Nanobody Design Against Cytochrome c6

The target was cytochrome c6: MRSILIFCSLLVTLLFTNPTENTFAGDLTAGEQIFNANCSACHAGGNNAIMPEKTLKKDILSDNNMNNITAITNQVKNGKNAMPAFGGRLADEDIENVATYVLDQSEKGWE

The starting nanobody, numbered sequentially rather than by an antibody scheme, was: DVQLVESGGGLVQPGGSLRLSCAASESISGIKLIAWYRQGPGEQRELVAVIFSNGLTGYADSVKGRFTISRDNAKNMVYLLMSNLRPEDTAVYYCNRRGRGPWGQGTQVTVSS

In silico complex, binder last:
């Protein structure tokens, strides 16, 4: 008389790995939304409406030592010349997100 | 095209104040930005201040703390209040929507003792 009714139902893992996968894409997506709301009046398409030579194009960023997140973040936070300061208007995370977006777009040619 | 006409320039002593006016031919409520530029004798035209439709402002480092840009959408006007004027502020002042032409006649500001 042997009844083998041992089922290991604990092996069924219903763990889903997907609830926060959109977090990675959110940095560039959040950065784009911030750019369109706050920056595009002057910088649409990576241009500069008020100082046409001071663009956000890859070569111009590189020539000005602005082709890195720290430099872009610092300028967005503190402003420069007639560019307004956004520190205190945007959270630090939002500033980092838009800086990430700008750098990403400069590498892609502002497609 | 929106035409912008500058006025309010004049002769002023160092430390004095002037308010420049930029009158638009059409409503400015839909204009995303308007900026003041200046060109001194023998110099290139340079950006002085900008105001955006959302109320943000920016100033050249040489004028920060002395100049104030503002807009009045109901009057279709942009103003540049210049305080504590210096001889180096002597220039023709222009308002424009872009960093290139067409440019208006401008308004002369002369700061001289």

All structures and effects described here are model predictions, not experimental measurements.

The first candidate carried leucine in place of the nanobody's Tyr59, and computed binding stayed about level. This CDR2 residue had formed a backbone-to-backbone hydrogen bond with target Ala82, whereas leucine only grazed target Asn81 and Ala82. The aromatic ring appeared dispensable, but the starting sequence remained the working design.

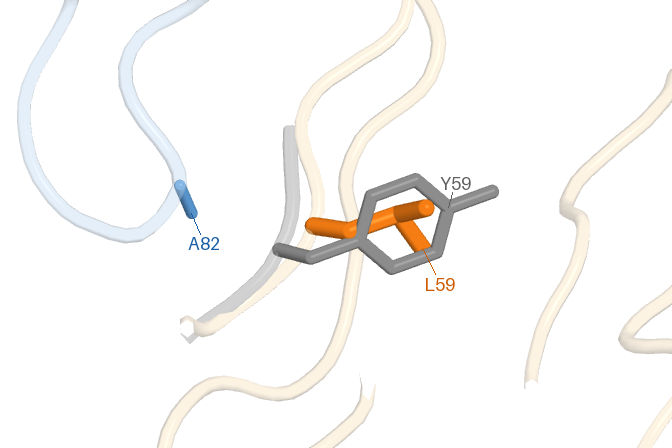
Leucine in place of Tyr59 near target Ala82, with the old side chain gray, the new one orange and target residues blue. The close-ups each come from a single predicted structure, whose polar contacts are dashed; some don't hold up in repeat predictions, and the text doesn't count them.

Proline in place of Gly58 was predicted to weaken binding greatly. The CDR2 glycine had lain lightly against target Ala82 and Pro84, and with proline no reliable complex emerged. Proline's ring adds bulk and restricts the backbone, either of which might have disturbed this close approach. The change was dropped.

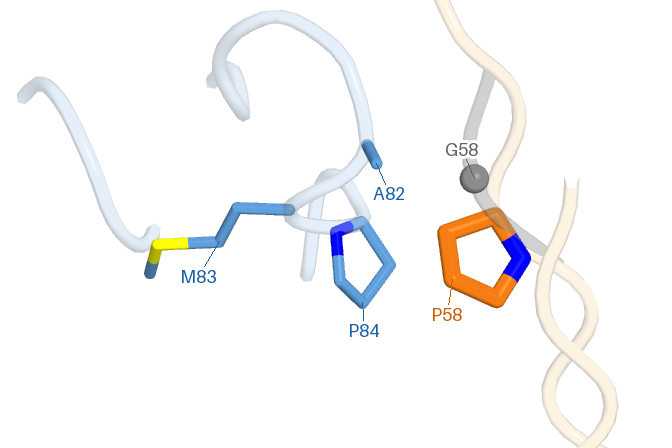
Proline in place of Gly58, beside target Ala82, Met83 and Pro84.

With tryptophan in place of Leu33 and aspartate in place of Tyr59, computed binding went down. Leu33, in CDR1, had rested against target Cys42 and Ile50, and the candidate found no dependable binding position. The large indole may have crowded that patch, but the new charge at position 59 could also have been responsible. Neither was kept.

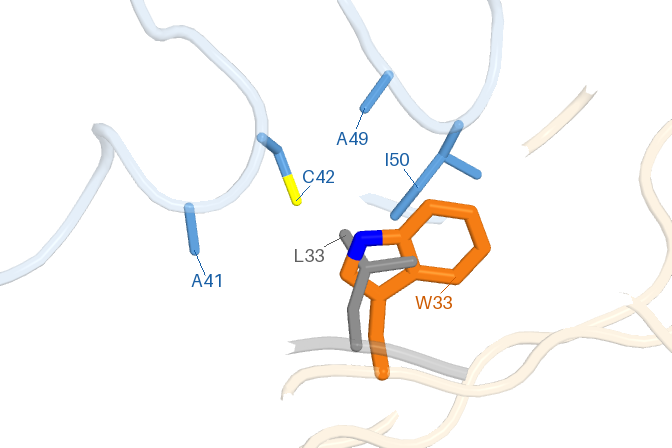
Tryptophan in place of Leu33, near target Ala41, Cys42, Ala49 and Ile50.

Methionine in place of Phe52 was predicted to improve binding. The CDR2 phenylalanine had pressed against target Ala41 and Pro84, while methionine only brushed target Asn38, Pro84 and Phe86. Nearby, the nanobody's Asn54 gained a backbone hydrogen bond to target Arg89, although its Lys64 lost a bond to the backbone of target Asn81. A flexible side chain may have let the loop settle better than a rigid ring did. This became the working design.

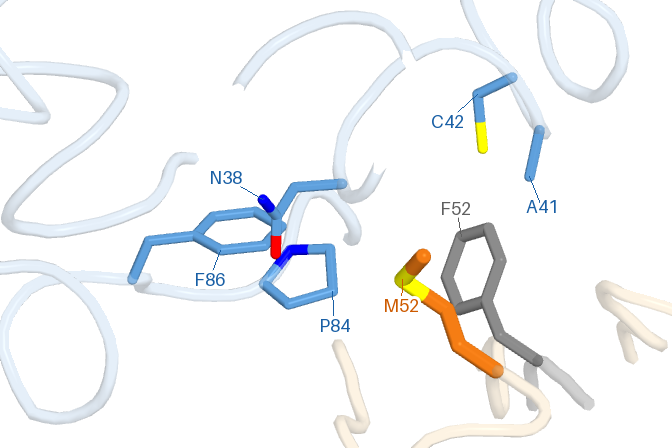
Methionine in place of Phe52, among target Asn38, Ala41, Pro84 and Phe86.

Isoleucine in place of Leu56 was predicted to impair binding. Leucine, in CDR2, had nestled against target Pro84, Phe86 and Arg89. Its isomer no longer packed against Phe86, and the nanobody's Asn54 lost its bond to Arg89. Branching nearer the backbone probably suited this patch less well, and leucine was retained.

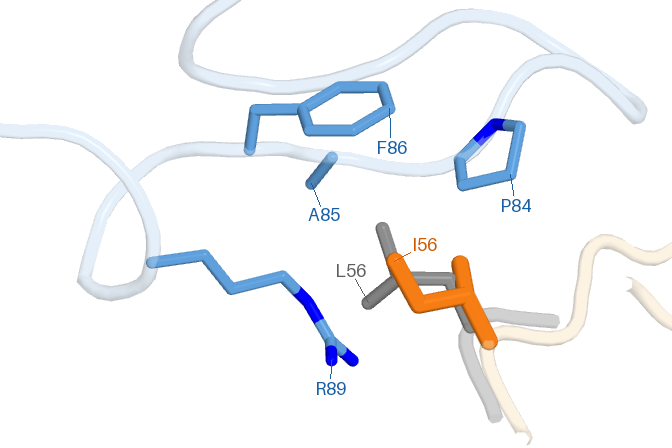
Isoleucine in place of Leu56, facing target Pro84, Phe86 and Arg89.

Glutamate in place of Arg98 and lysine in place of Arg100, both in CDR3, sent computed binding down. Position 98 touched the target only lightly with either residue, but lysine lacked arginine's contact with target Pro52. The nanobody's Tyr37 and Gly99 also lost hydrogen bonds to the backbone of target Ile50 and Ala49, respectively, which new packing of its Asp61 against target Asn81 apparently could not offset. The pair was discarded.

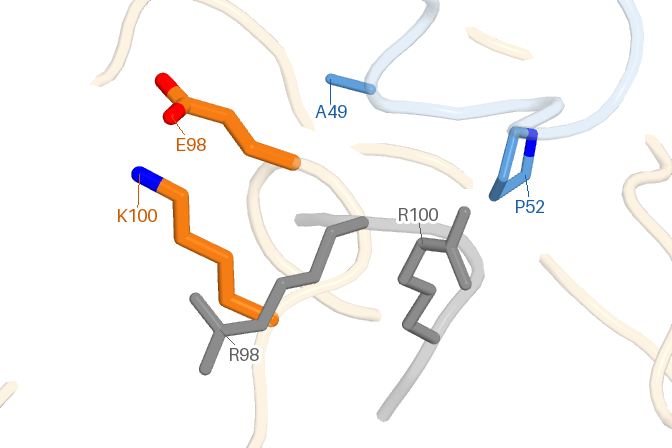
Glutamate in place of Arg98 and lysine in place of Arg100, near target Ala49 and Pro52.

Methionine in place of Leu56, with glycine in place of Arg100, left predicted binding essentially unchanged. Methionine preserved the packing against target Pro84, Phe86 and Arg89, glycine scarcely reached target Pro52, and the nanobody's Asn54 lost its bond to Arg89. Since that bond had also vanished with isoleucine at position 56, the Phe86 contact looked like the more telling difference. The working design stood.

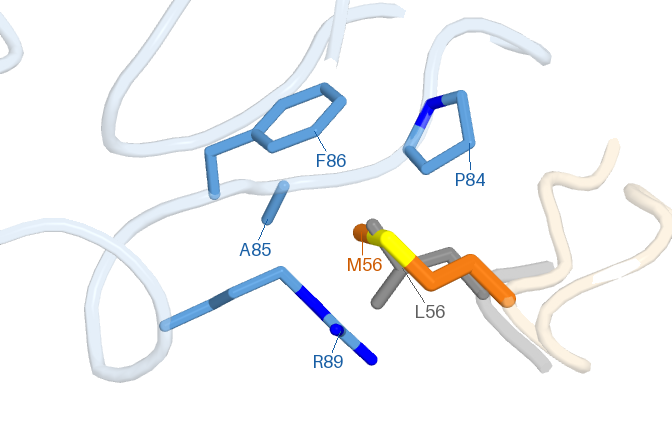
Methionine in place of Leu56, facing target Pro84, Phe86 and Arg89.

Lysine in place of Arg98 and proline in place of Gly99 were predicted to diminish binding sharply. Lysine made no lasting contact. Proline lay against target Ala49, Ile50 and Pro52, but glycine's backbone hydrogen bond with Ala49 was gone. Proline has no amide hydrogen to donate, a plausible cause, although the two changes were not separated. Both were rejected.

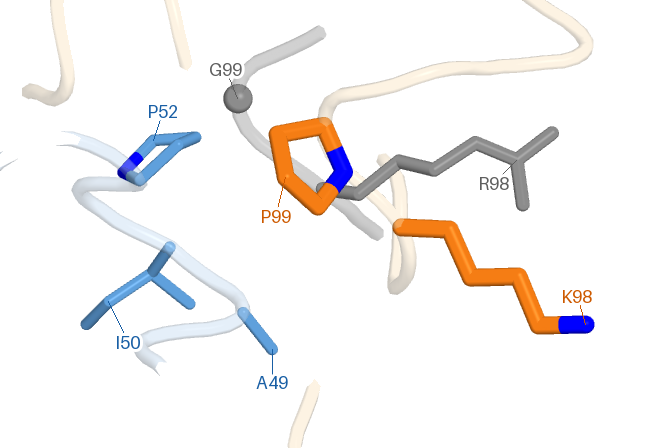
Lysine in place of Arg98 and proline in place of Gly99, near target Ala49, Ile50 and Pro52.

Serine in place of Tyr59 and lysine in place of Arg100 were predicted to strengthen binding. Serine only skimmed target Asn81 and Ala82, lysine maintained the packing on target Pro52, and the nanobody's Lys64 recovered its bond to the backbone of target Asn81. A smaller residue at position 59 may have eased that approach, though neither change could be credited alone. Both entered the working design.

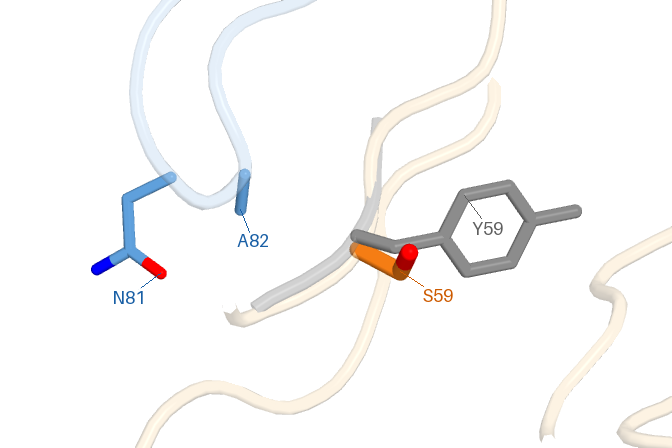
Serine in place of Tyr59, beside target Asn81 and Ala82.

With methionine in place of Val50 and alanine in place of Gly99, computed binding went up. The CDR2 valine had been making only slight contact with target Ile50 and Ala82, whereas the longer methionine packed against target Ile50 and Pro84. Alanine kept the backbone bond with target Ala49 and added contact with target Ile50 and Pro52. The nanobody's Asp61 also settled against target Asn81, while its Lys32 and Lys100 lost their packing on target Ala41 and Pro52, respectively. Better filling around the hydrophobic Ile50 probably outweighed those losses, and the pair was carried forward.

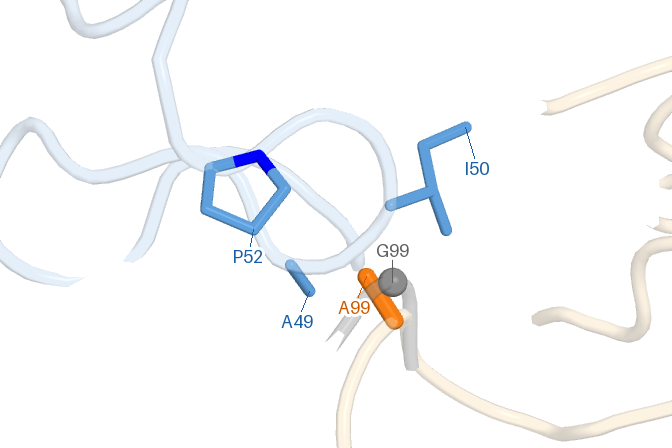
Alanine in place of Gly99, beside target Ala49, Ile50 and Pro52.

Tyrosine in place of Asn54 and serine in place of Gly58 were predicted to impair binding severely. Tyrosine still lay against target Arg89 but exchanged the hydrogen bond there for one to the backbone of target Asn38. Serine bonded to the backbone of target Asn81 and Ala82 and packed against Ala82 and Pro84, and the nanobody's Lys32 regained target Ala41. These contacts did not explain so large a decline. Neither change was adopted.

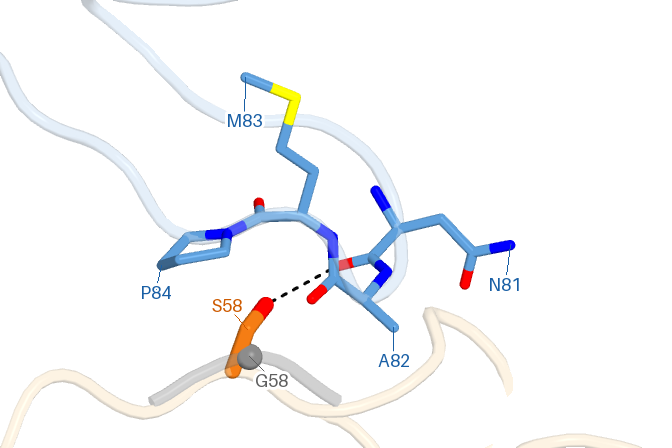
Serine in place of Gly58, alongside target Asn81, Ala82, Met83 and Pro84.

Prolines in place of both Leu56 and Gly58 drove computed binding far down. Leucine had covered target Pro84, Phe86 and Arg89, and the candidate yielded no trustworthy complex. Proline at position 58 had been very damaging alone, so the cost of the other could not be judged. The working design was unchanged.

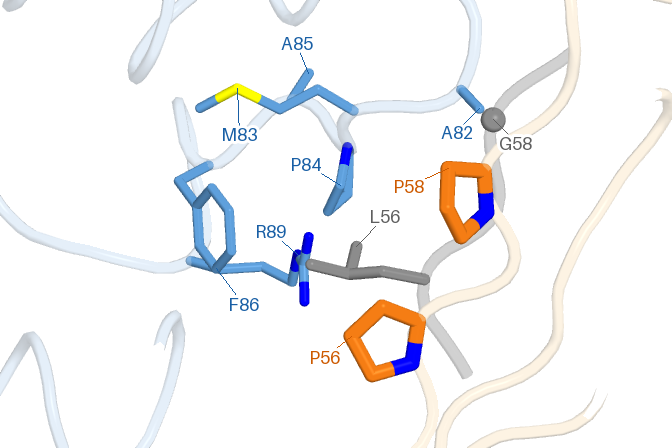
Prolines in place of Leu56 and Gly58, near target Ala82, Pro84, Phe86 and Arg89.

Aspartate in place of Leu56 and serine in place of Gly58 were predicted to weaken binding drastically. No convincing arrangement with the target was found. Aspartate might have been expected to pair with target Arg89, but it would have been a poor partner for the nonpolar Pro84 and Phe86, and the glycine was missing as well. Both were set aside.

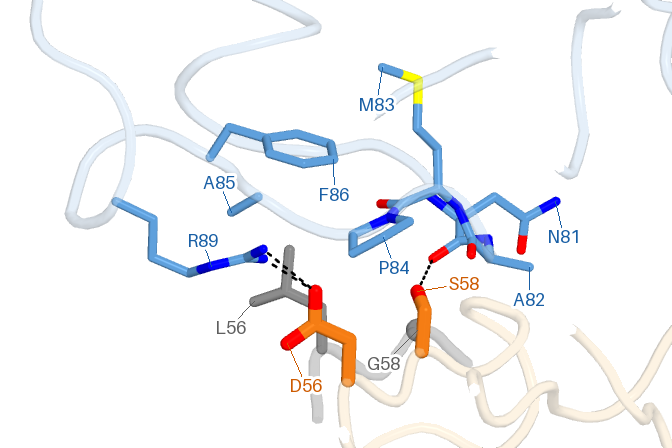
Aspartate in place of Leu56 and serine in place of Gly58, near target Ala82, Pro84, Phe86 and Arg89.

With arginine in place of Met52 and tyrosine in place of Arg98, computed binding fell steeply. Methionine had lightly touched target Asn38, Pro84 and Phe86, and Arg98 had skirted target Ala49 and Ile50. The candidate's placement was too uncertain to assign contacts. A bulky charged group may have been ill suited to position 52, but the tyrosine could not be excluded as the cause. Neither was retained.

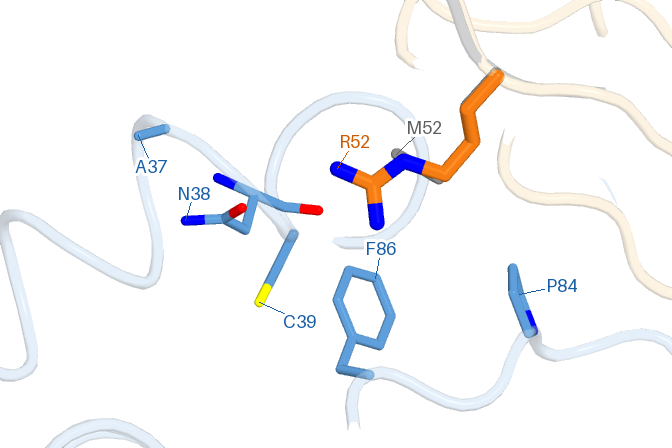
Arginine in place of Met52, superimposed on the earlier design's pose near target Asn38, Pro84 and Phe86.

Lysine in place of Thr57 and leucine in place of Ala99 were predicted to diminish binding greatly. Position 57, in CDR2, only grazed target Pro84 either way. Leucine kept the bond with target Ala49 and the contact with Pro52 but no longer packed against target Ile50. The nanobody's Tyr37 lost its bond to that isoleucine's backbone, although its Met50 gained contact with target Ala82. Leucine may have been too large for the space, and the pair was dropped.

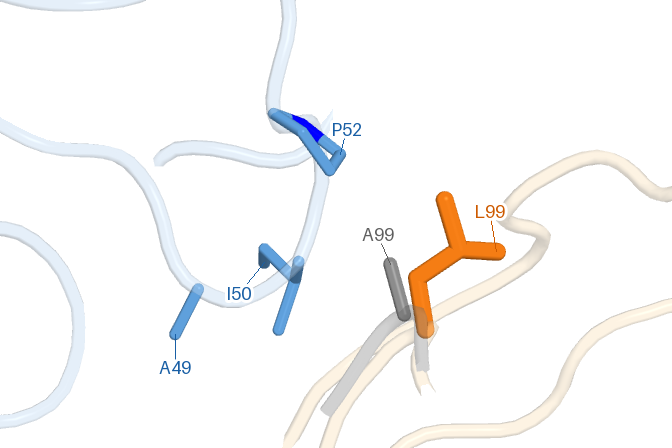
Leucine in place of Ala99, beside target Ala49, Ile50 and Pro52.

Serine in place of Asn54 and lysine in place of Gly58 sent computed binding far down. Asn54 had both bonded to and rested against target Arg89, and no credible complex was obtained. Every candidate lacking Gly58 had fared very poorly, suggesting a need for glycine's small size or backbone freedom, though only proline was tried alone. These changes were also discarded.

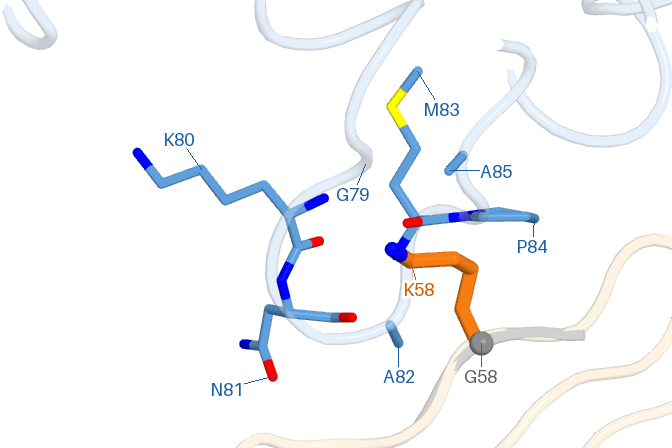
Lysine in place of Gly58, superimposed on the earlier design's pose near target Asn81, Ala82, Met83 and Pro84.

The best design overall thus carried Met50, Met52, Ser59, Ala99 and Lys100. It was predicted to bind far better than the starting nanobody, with a confidently modelled interface.

Its sequence was: DVQLVESGGGLVQPGGSLRLSCAASESISGIKLIAWYRQGPGEQRELVAMIMSNGLTGSADSVKGRFTISRDNAKNMVYLLMSNLRPEDTAVYYCNRRAKGPWGQGTQVTVSS

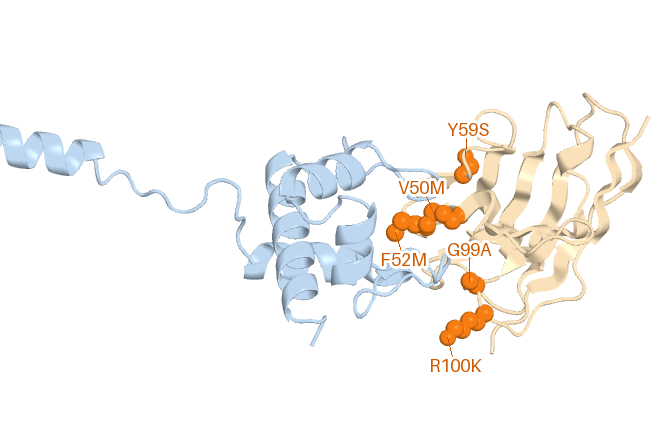
The final complex, with the target pale blue, the nanobody pale orange and the side chains that differ from the start as orange spheres.

The predictions favored a binder that combined hydrophobic packing with hydrogen bonds to the target's loop backbone. The nanobody's Leu33, Leu47, Met50 and Ala99 surrounded target Ile50, while its Tyr37 and Ala99 bonded to the backbone of target Ile50 and Ala49. Target Asn81 and Ala82 were held by the nanobody's Ser59, Asp61 and Lys64, with Ser59 making the backbone bond that tyrosine had made at the start. The patch formed by target Pro84, Phe86 and Arg89 suited leucine, or perhaps methionine, at binder position 56, supported by Asn54 and a flexible methionine at 52.

Within the binder, the predictions favored keeping glycine at 58 and a small residue with a free backbone amide at 99, while position 100 appeared more tolerant. They argued against isoleucine at 56 and proline at 58 and, less certainly because the changes came in pairs, against charge at 52 or 56, extra bulk at 33 or 99, proline at 99, and replacing Arg98.